The target is a bacterial HPt domain-containing protein.

Target sequence: MEWVDRKVLQQLAEDIGPDMLPVVIAVFIEEVGEQLSQLRPLYEQGEWEALARVAHSMKSSCGSYGAMTSYQQVMALEMASKQADVAEAERQLQLLEASLPQVLAFLTDYQ

Starting antibody Fv, numbered sequentially along each chain: VH: DVQLQESGPGLVKPSQSLSLTCTVTGYSITRNYFLNWIRQFPGNKLEWMGYIINDEIINYNPSLKSRISITRDTSKNQFFLQLNSVTTEDTATYYCAIYESYTYYWGQGTLVTVSA VL: DIVLTQSPTIMSVSPGEKVTLTCSASSSSIGSYLYWYQQKPGSSPKVWIYSASKLASGVPARFSGSGSGTSYSLTISSMEAEDAASYFCLQIFNSPKTFGGGTKLELK

A model of the two together, with the target as the first chain:
């Protein structure tokens, strides 16, 4: 399974210049890594509105970098959070805790 | 050890603002902790007032939303409560607390009396 | 707001007796987002039970928590003198987070 669509990254490099791609990837890795670390505590604290907001931001980021599996998972987490669907939110959170580290590892090595 | 200590004036006049500081030692508040204020009224009723994680994720009790502000200063490892337009009904023991992994680290509490 | 009602307000129990404290919720949606706090006079509250049924670190095994839907309980299998305290339930499922009114547990 490829965690990141290389065509999306290639298009991004063409759009911003190849020299800028490592810079924006580094920002993505730091920002998404921090957001991932917030998801479990927000879920634990029943902070559904905040959880939905963080998931929404992560959805935009994942889509922009071609991380489409994680994109679908944060979209489902956002929807579950808006509904306070505890079981679905935990299911998607577990999936993200498995998938996002793989996305970050892929992007770390992409250069 | 995580330790929290509340500080501020113990007496505030009606219509003024109540300002408290929570000083944290043993952990950095930049680690995205839930930084909470809770108060306990005479008669022991507890009320959650709000929390801040960072400057973008803040949650206030709706009953206080027009009067409350919670802020932090990461360089001093402190976070703050401001409650505006106080009345005698705001007399309580005020606690700061930090959430981590299904537990809360509480300060010892500080009594604030609102009286003319 | 989710209202938590604790009964009784005060309970006196002899050493060795089983104790059951109850917390009734105005909503069935809380699930496991329920805490129990213990507070002794002059001290801040301490997390005693989290996730409705899990004991906080250092809590004696004679304590247990149970419940779901609208009914939650804290049980002490055999009352000891050190268990005399006030106990509060807290729901964190929905904002604002709300506490029950508390039960003061006294030793006879």
């Amino acid at each position: 399974m490829e965690w990141v669509d290389r065509k999306v990254l290639q298009q991004l490099a063409e759009d911003i210049g190849p020299d800028m791609l490592p810079v924006v990837i580094a920002v993505f890795i730091e920002e998404v890594g921090e957001q991932l670390s917030q998801l479990r505590p927000l879920y634990e604290q029943g902070e559904w509105e905040a959880l939905a907001r963080v998931a929404h931001s992560m959805k935009s980021s994942c889509g922009s970098y071609g991380a489409m599996t994680s994109y679908q998972q944060v979209m489902a987490l956002e929807m579950a959070s808006k509904q306070a669907d505890v079981a679905e939110a935990e299911r998607q959170l577990q999936l993200l805790e498995a998938s996002l580290p793989q996305v970050l590892a892929f992007l770390t090595d992409y250069q | 050890d995580v330790q929290l200590q509340e500080s501020g004036p113990g007496l505030v006049k009606p219509s003024q603002s109540l300002s408290l500081t929570c000083t944290v030692t043993g952990y950095s508040i930049t680690r995205n902790y839930f930084l909470n204020w809770i108060r306990q009224f005479p008669g022991n009723k507890l009320e959650w007032m709000g929390y801040i994680i960072n400057d973008e994720i803040i949650n206030y009790n709706p009953s206080l939303k027009s009067r409350i502000s919670i802020t932090r200063d990461t360089s001093k490892n402190q976070f703050f409560l401001q409650l505006n337009s106080v009345t005698t009904e705001d007399t309580a023991t005020y606690y700061c607390a930090i959430y981590e992994s299904y537990t809360y680290y509480w300060g010892q509490g500080t009594l604030v009396t609102v009286s003319a | 707001d989710i209202v938590l009602t604790q009964s009784p307000t005060i309970m006196s129990v002899s050493p060795g007796e089983k104790v059951t404290l109850t917390c009734s919720a105005s909503s069935s949606s809380i699930g496991s987002y329920l805490y129990w706090y213990q507070q002794k006079p002059g001290s801040s509250p301490k997390v005693w039970i989290y996730s409705a049924s899990k004991l906080a670190s250092g809590v004696p095994a004679r304590f247990s928590g149970s419940g779901s839907g609208t009914s939650y309980s804290l049980t002490i299998s055999s009352m000891e003198a050190e268990d005399a305290a006030s106990y509060f339930c807290l729901q964190i499922f929905n904002s604002p987070k709300t506490f029950g009114g508390g039960t003061k547990l006294e030793l006879k």

Every structure and outcome described here is a computed prediction, and none rests on a binding measurement.

## Step 1

With arginine in place of VH Tyr51, lysine in place of VH Ile57, histidine in place of VH Tyr99 and tryptophan in place of VH Tyr104, the design ranks far lower than the start. No reliable binding mode emerges. The three tyrosines hydrogen-bond to target Glu47, Glu44 and Gln45 respectively, and replacing them together may disrupt too much of that network.

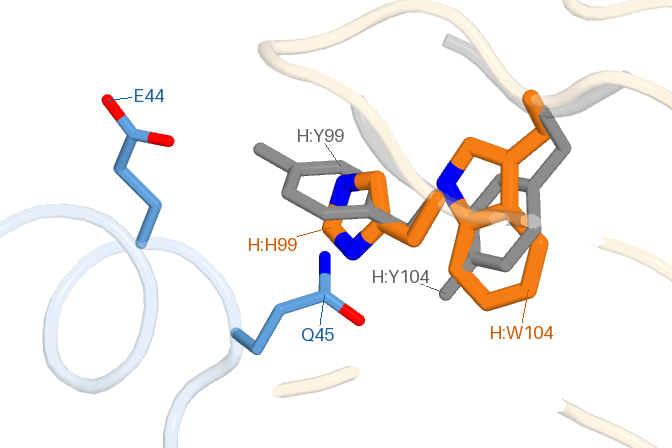
VH Tyr99His and Tyr104Trp overlaid on the earlier pose by target Glu44 and Gln45, with old side chains gray, new ones orange and target residues blue. Only one of the repeated predictions is pictured each time, with dashes for its possible hydrogen bonds; the text follows the consensus of the predictions, so the two can differ.

## Step 2

Phenylalanine in place of VH Ile53, with alanine in place of both VH Tyr99 and VL Tyr33, is predicted to be deleterious. The new ring lies against target Gln38, Pro41 and Leu42, but the alanines probably cost more. VH 99 loses its bond to target Glu44, while VL 33 gives up a hydrogen bond to the target's Tyr43 backbone and packing against Glu44, Gly46, Trp48 and Val86.

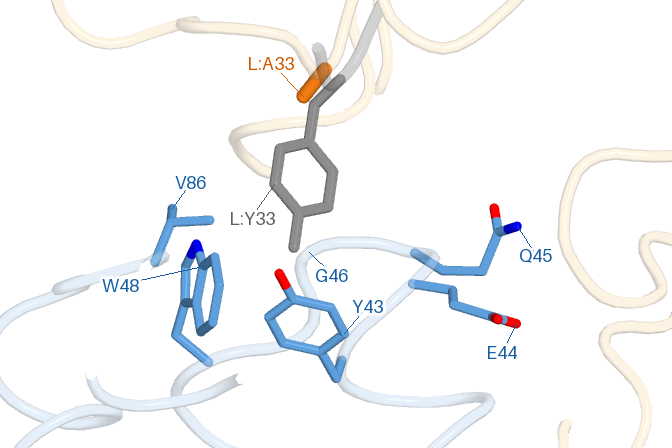
VL Tyr33Ala near target Tyr43, Gly46, Trp48 and Val86.

## Step 3

Leucine in place of VH Phe34 and aspartate in place of VL Ile92 rank much lower. Both original residues press against target Gln45, and the variant's placement is uncertain. Aspartate may be poorly suited to a packing role so near the target's acidic residues.

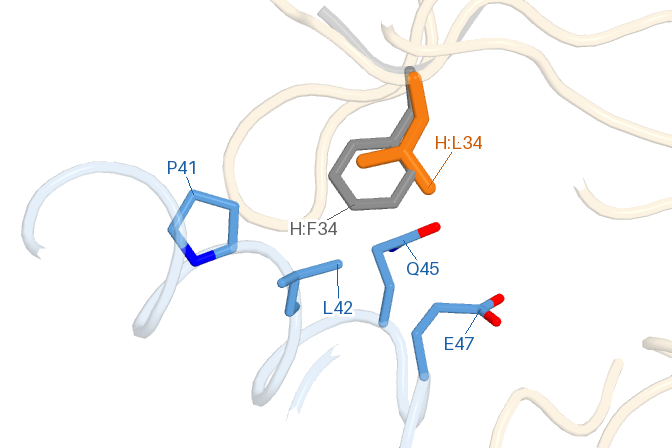
VH Phe34Leu overlaid on the earlier pose by target Pro41, Leu42, Gln45 and Glu47.

## Step 4

Methionine in place of VL Tyr33, with tyrosine in place of VL Phe93, is predicted to be strongly deleterious. The original rings both touch target Trp48, and the complex becomes ill-defined. Methionine lacks the hydrogen-bonding hydroxyl, while tyrosine adds one to a largely nonpolar contact.

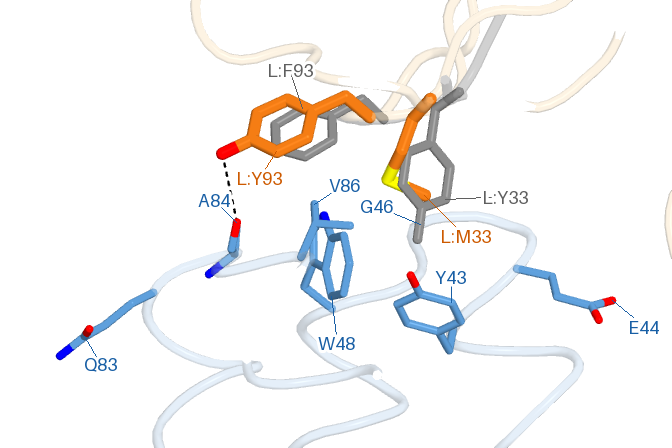
VL Tyr33Met and Phe93Tyr near target Tyr43, Trp48, Ala84 and Val86.

## Step 5

Given lysine in place of VH Ser101 and serine in place of VH Tyr104, the design ranks far lower. Serine is probably too short to keep the tyrosine's bond to target Gln45. Lysine could in principle pair with target Glu44, but no dependable model supports this.

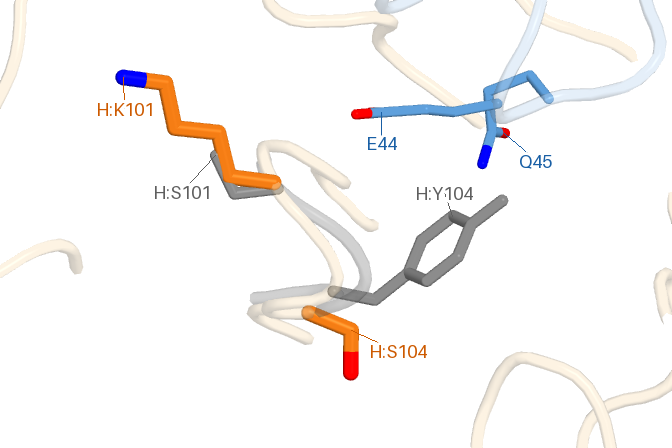
VH Ser101Lys and Tyr104Ser overlaid on the earlier pose by target Glu44 and Gln45.

## Step 6

Arginine in place of VL Tyr33, threonine in place of VL Ile92, glutamine in place of VL Phe93 and asparagine in place of VL Ser95 are together predicted to be highly deleterious. Polar side chains replace the packing around target Gln45 and Trp48, which plausibly explains why docking becomes uncertain.

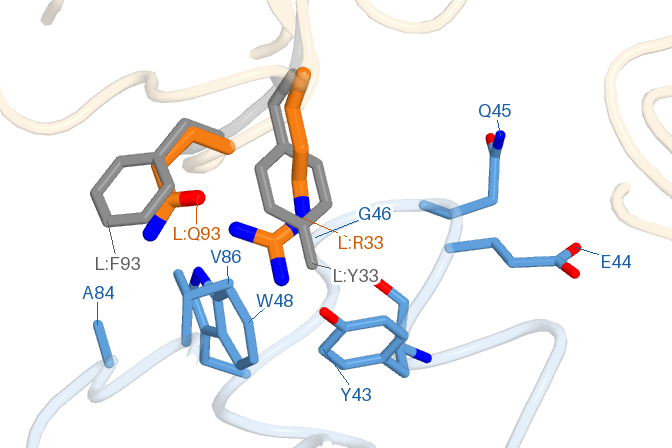
VL Tyr33Arg and Phe93Gln overlaid on the earlier pose by target Tyr43, Trp48 and Val86.

## Step 7

Leucine in place of VH Phe34, now with arginine in place of VH Tyr99, ranks lower. Two rings flanking target Gln45 disappear. With no trustworthy geometry, any pairing between the arginine and target Glu44 is speculative.

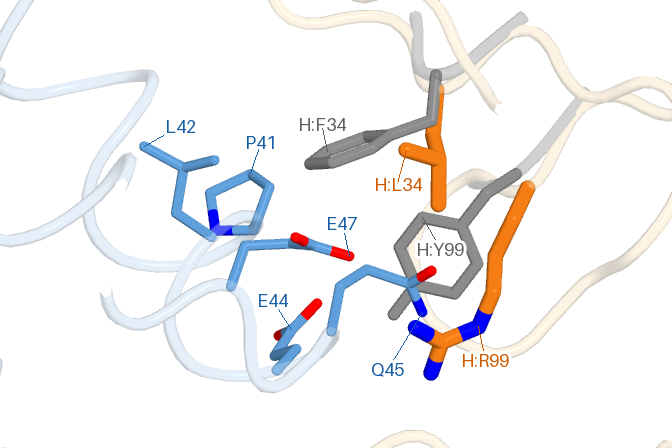
VH Phe34Leu and Tyr99Arg overlaid on the earlier pose by target Glu44, Gln45 and Glu47.

## Step 8

With leucine in place of both VH Phe34 and VL Ile92, the design ranks far higher and becomes the running best. VH Leu34 keeps contact with target Pro41 and Gln45 but leaves Leu42 and Glu47, and VL Leu92 still rests against Gln45. VH Asn32 moves its hydrogen bond from target Glu34 to Ser37.

These modest shifts do not explain so large a gain. However, this variant differs from step 3 only at VL 92, where leucine is clearly preferred to aspartate, presumably because it preserves nonpolar packing.

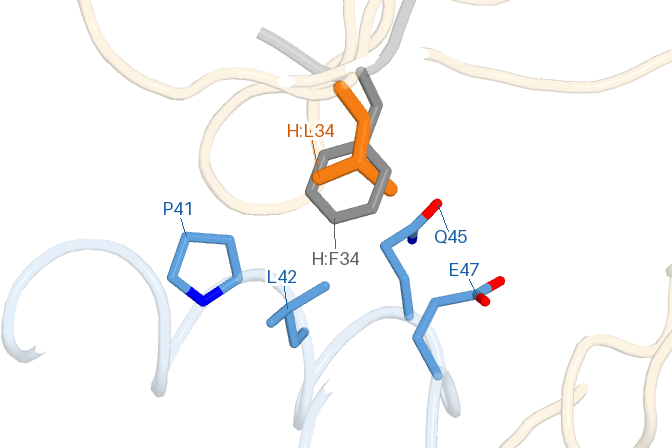
VH Phe34Leu near target Pro41, Leu42, Gln45 and Glu47.

## Step 9

Alanine in place of VH Asn54, lysine in place of VH Ser101 and leucine in place of VH Tyr102 rank below the running best. The lysine finds no lasting partner, and leucine touches target Glu44 as tyrosine does. The contacts offer no clear cause.

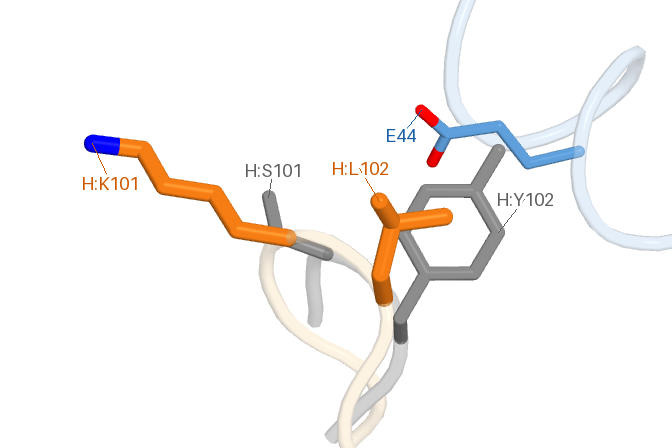
VH Tyr102Leu and Ser101Lys near target Glu44.

## Step 10

Isoleucine in place of VL Phe93 and arginine in place of VL Lys97 are predicted to be strongly deleterious. In the running best, the phenylalanine covers target Trp48 and Ala84, and the lysine forms a salt bridge with target Glu47. The replacements conserve hydrophobicity and charge yet dock unreliably, suggesting that shape matters too.

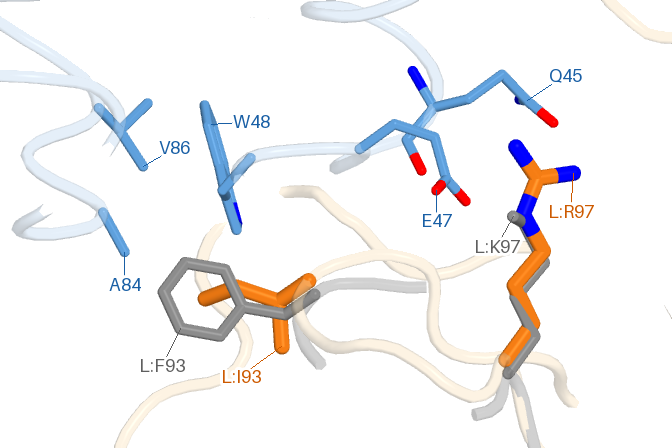
VL Phe93Ile and Lys97Arg overlaid on the earlier pose by target Glu47, Trp48 and Ala84.

## Step 11

The design ranks much lower with tyrosine in place of VH Asn54 and arginine in place of VH Tyr102. The first edit adds bulk near target Glu34 and Gln38, and the second removes a ring from target Glu44. The resulting model is too uncertain to show which matters.

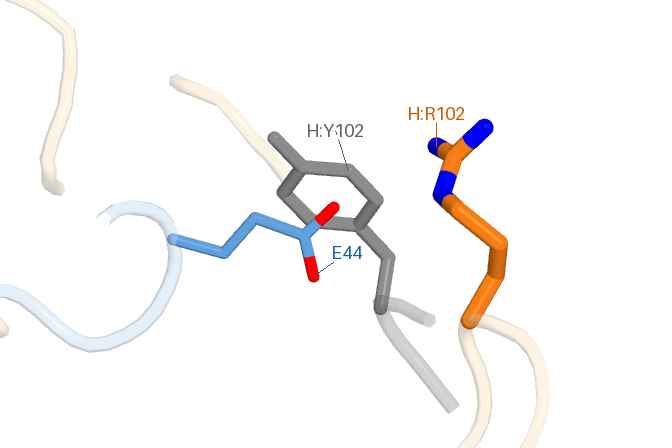
VH Tyr102Arg overlaid on the earlier pose by target Glu44.

## Step 12

Phenylalanine in place of both VH Ile53 and VH Tyr99, with histidine in place of VH Tyr104, is predicted to be beneficial, and all three edits carry forward. VH Phe53 extends a contact with target Leu42 to Gln38 and Pro41, as in step 2.

VH 99 and 104 lose their hydrogen bonds, but VH Ser101 now bonds to target Glu44, VL Lys97 to the target's Gln45 backbone and VH Asn32 to target Glu34. Broader packing and these alternative bonds may outweigh the losses.

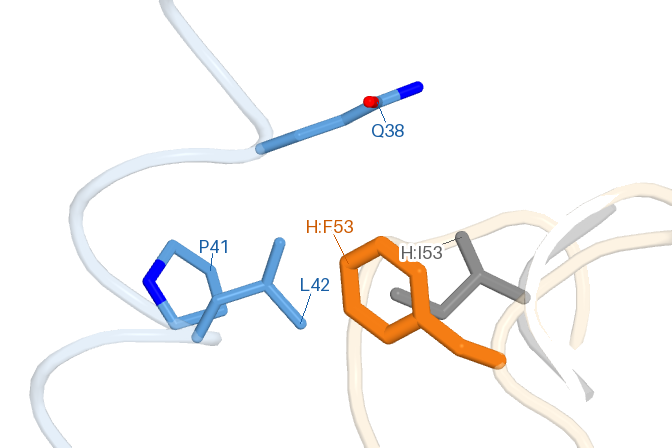
VH Ile53Phe near target Gln38, Pro41 and Leu42.

## Step 13

Glutamine in place of VH Tyr33, tyrosine in place of VH Leu35, serine in place of VH Asn59 and aspartate in place of VH Thr103 are predicted to be neutral, so the running best stands. Packing against target Pro41 thins and VH 59 loses its bond to target Glu47. A new bond from the VH Phe99 backbone to target Gln45 may compensate.

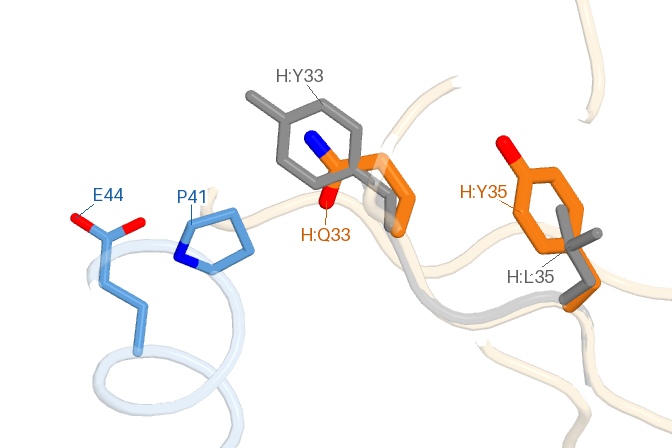
VH Tyr33Gln and Leu35Tyr with target Pro41 and Glu44.

## Step 14

Glutamine in place of VH Tyr33, glycine in place of VH Ser101 and asparagine in place of VL Ser95 rank far lower. VH 33 leaves target Pro41, and VH 101 loses its bond to target Glu44. VH Asn32 also releases target Glu34 and Ser37, while VH Phe53 shifts from target Gln38 toward Ala50 and Val54. This wider rearrangement may explain the drop.

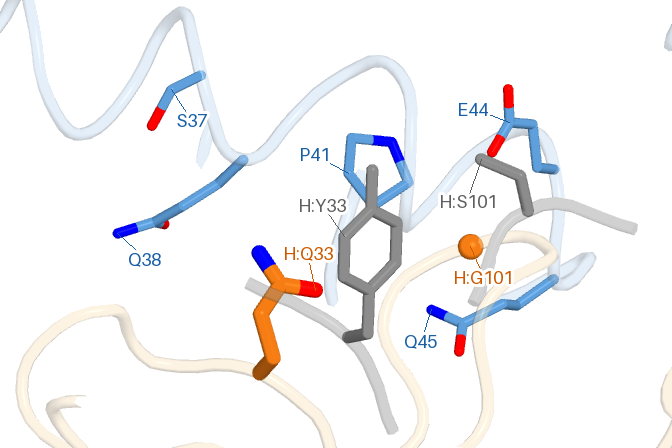
VH Ser101Gly and Tyr33Gln with target Ser37, Pro41, Glu44 and Gln45.

## Step 15

Serine in place of VH Asn32, histidine in place of VH Tyr51, glutamine in place of VH Asn54 and tryptophan in place of VL Phe93 are predicted to be highly deleterious. Contacts with target Glu34, Ser37, Glu47 and Trp48 are all put at risk, and the complex is too poorly defined to single out one edit.

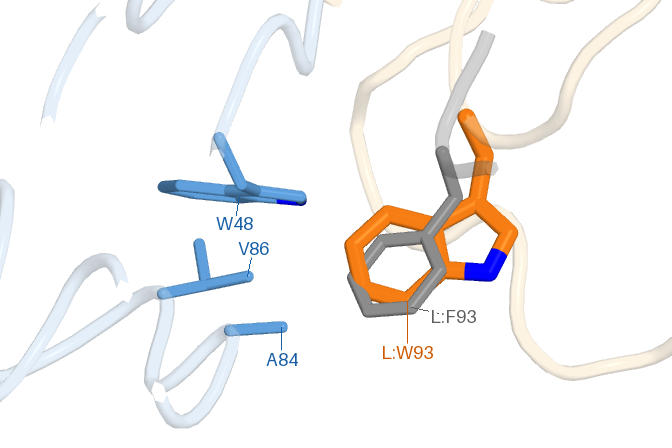
VL Phe93Trp near target Trp48, Ala84 and Val86.

## Step 16

With tryptophan in place of VH Tyr33, leucine in place of VH Phe99 and phenylalanine in place of VL Tyr33, the design ranks much lower. No convincing binding mode remains. The VL edit keeps the ring but removes the hydroxyl that bonds to the target's Tyr43 backbone, a plausible cause alongside the added bulk near target Pro41.

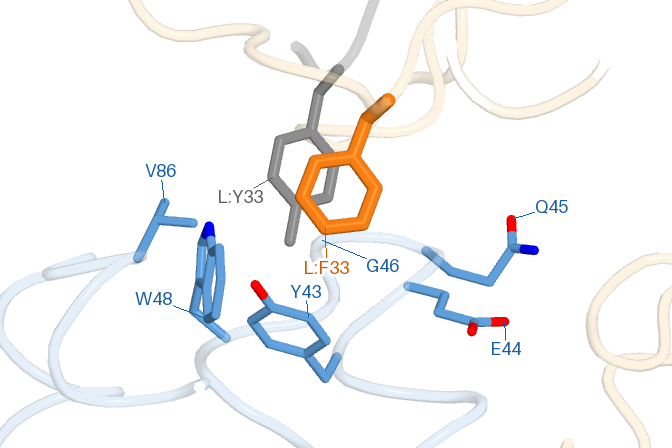
VL Tyr33Phe near target Tyr43, Gly46, Trp48 and Val86.

## Step 17

Glutamine in place of VH Tyr33, phenylalanine in place of VH Leu35, serine in place of VH Asn59 and glycine in place of VH Ser101 rank higher, giving a new running best. The contacts do not explain why: VH Phe35 stays off the target, and side-chain bonds to target Glu44 and Glu47 are lost, though VH Gly101 keeps the backbone bond to target Gln45.

Two of these edits also appear in step 14, so their value seems to depend on the accompanying changes. Here VH Asn32 retains both hydrogen bonds.

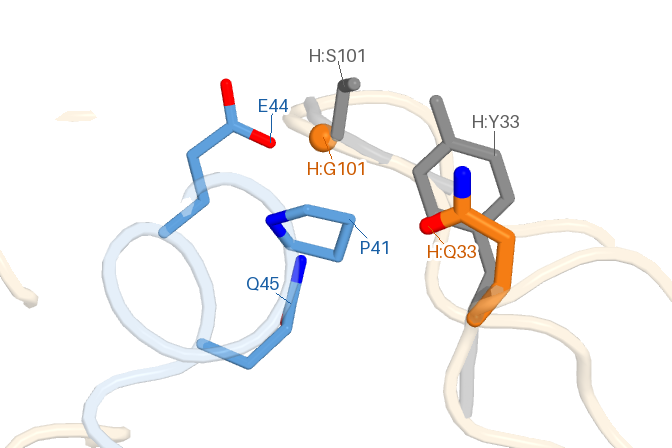
VH Ser101Gly and Tyr33Gln with target Pro41, Glu44 and Gln45.

## Step 18

Asparagine in place of VH Tyr51 and tryptophan in place of VH Phe53 are predicted to be strongly deleterious. Asparagine still bonds to target Glu47 but no longer packs against it, and tryptophan loses target Pro41. Bonds from VH Asn32 to target Ser37 and VH Gly101 to target Gln45 also vanish. New contacts elsewhere apparently cannot compensate.

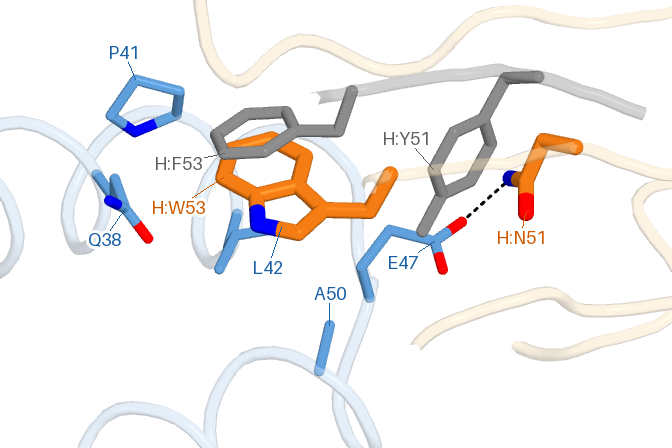
VH Phe53Trp and Tyr51Asn near target Gln38, Pro41, Leu42 and Glu47.

## What the target wants

The best design combines the edits of steps 8, 12 and 17. It ranks far higher than the start and has a confidently predicted interface.

Final sequence: VH: DVQLQESGPGLVKPSQSLSLTCTVTGYSITRNQLFNWIRQFPGNKLEWMGYIFNDEIISYNPSLKSRISITRDTSKNQFFLQLNSVTTEDTATYYCAIFEGYTHYWGQGTLVTVSA VL: DIVLTQSPTIMSVSPGEKVTLTCSASSSSIGSYLYWYQQKPGSSPKVWIYSASKLASGVPARFSGSGSGTSYSLTISSMEAEDAASYFCLQLFNSPKTFGGGTKLELK

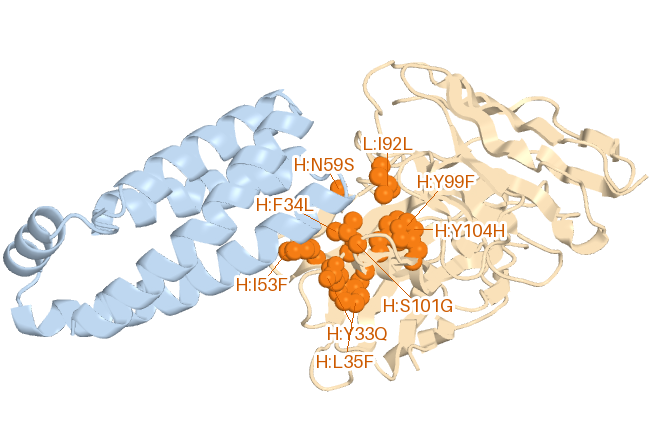
The final complex, with the target pale blue, the binder pale orange and side chains that differ from the start as orange spheres.

The predictions favor aromatic rings around target Trp48 and Val86: tyrosine at VL 33, which also bonds to the target's Tyr43 backbone, and phenylalanine at VL 93. At target Glu47, they favor VH Tyr51 for combined bonding and packing, and VL Lys97 for a salt bridge. Around target Gln45, they favor leucines at VH 34 and VL 92 and a backbone bond from VH 101. Phenylalanine at VH 53 covers target Gln38, Pro41 and Leu42, while the small amide of VH Asn32 bonds to target Glu34 and Ser37.

They disfavor aspartate at VL 92 and replacement of VL Tyr33, VL Phe93 or VH Tyr51, even with similar rings. Despite the target's glutamates, every variant that introduces lysine or arginine ranks lower. Because edits always come in groups, these preferences describe combinations more securely than single residues.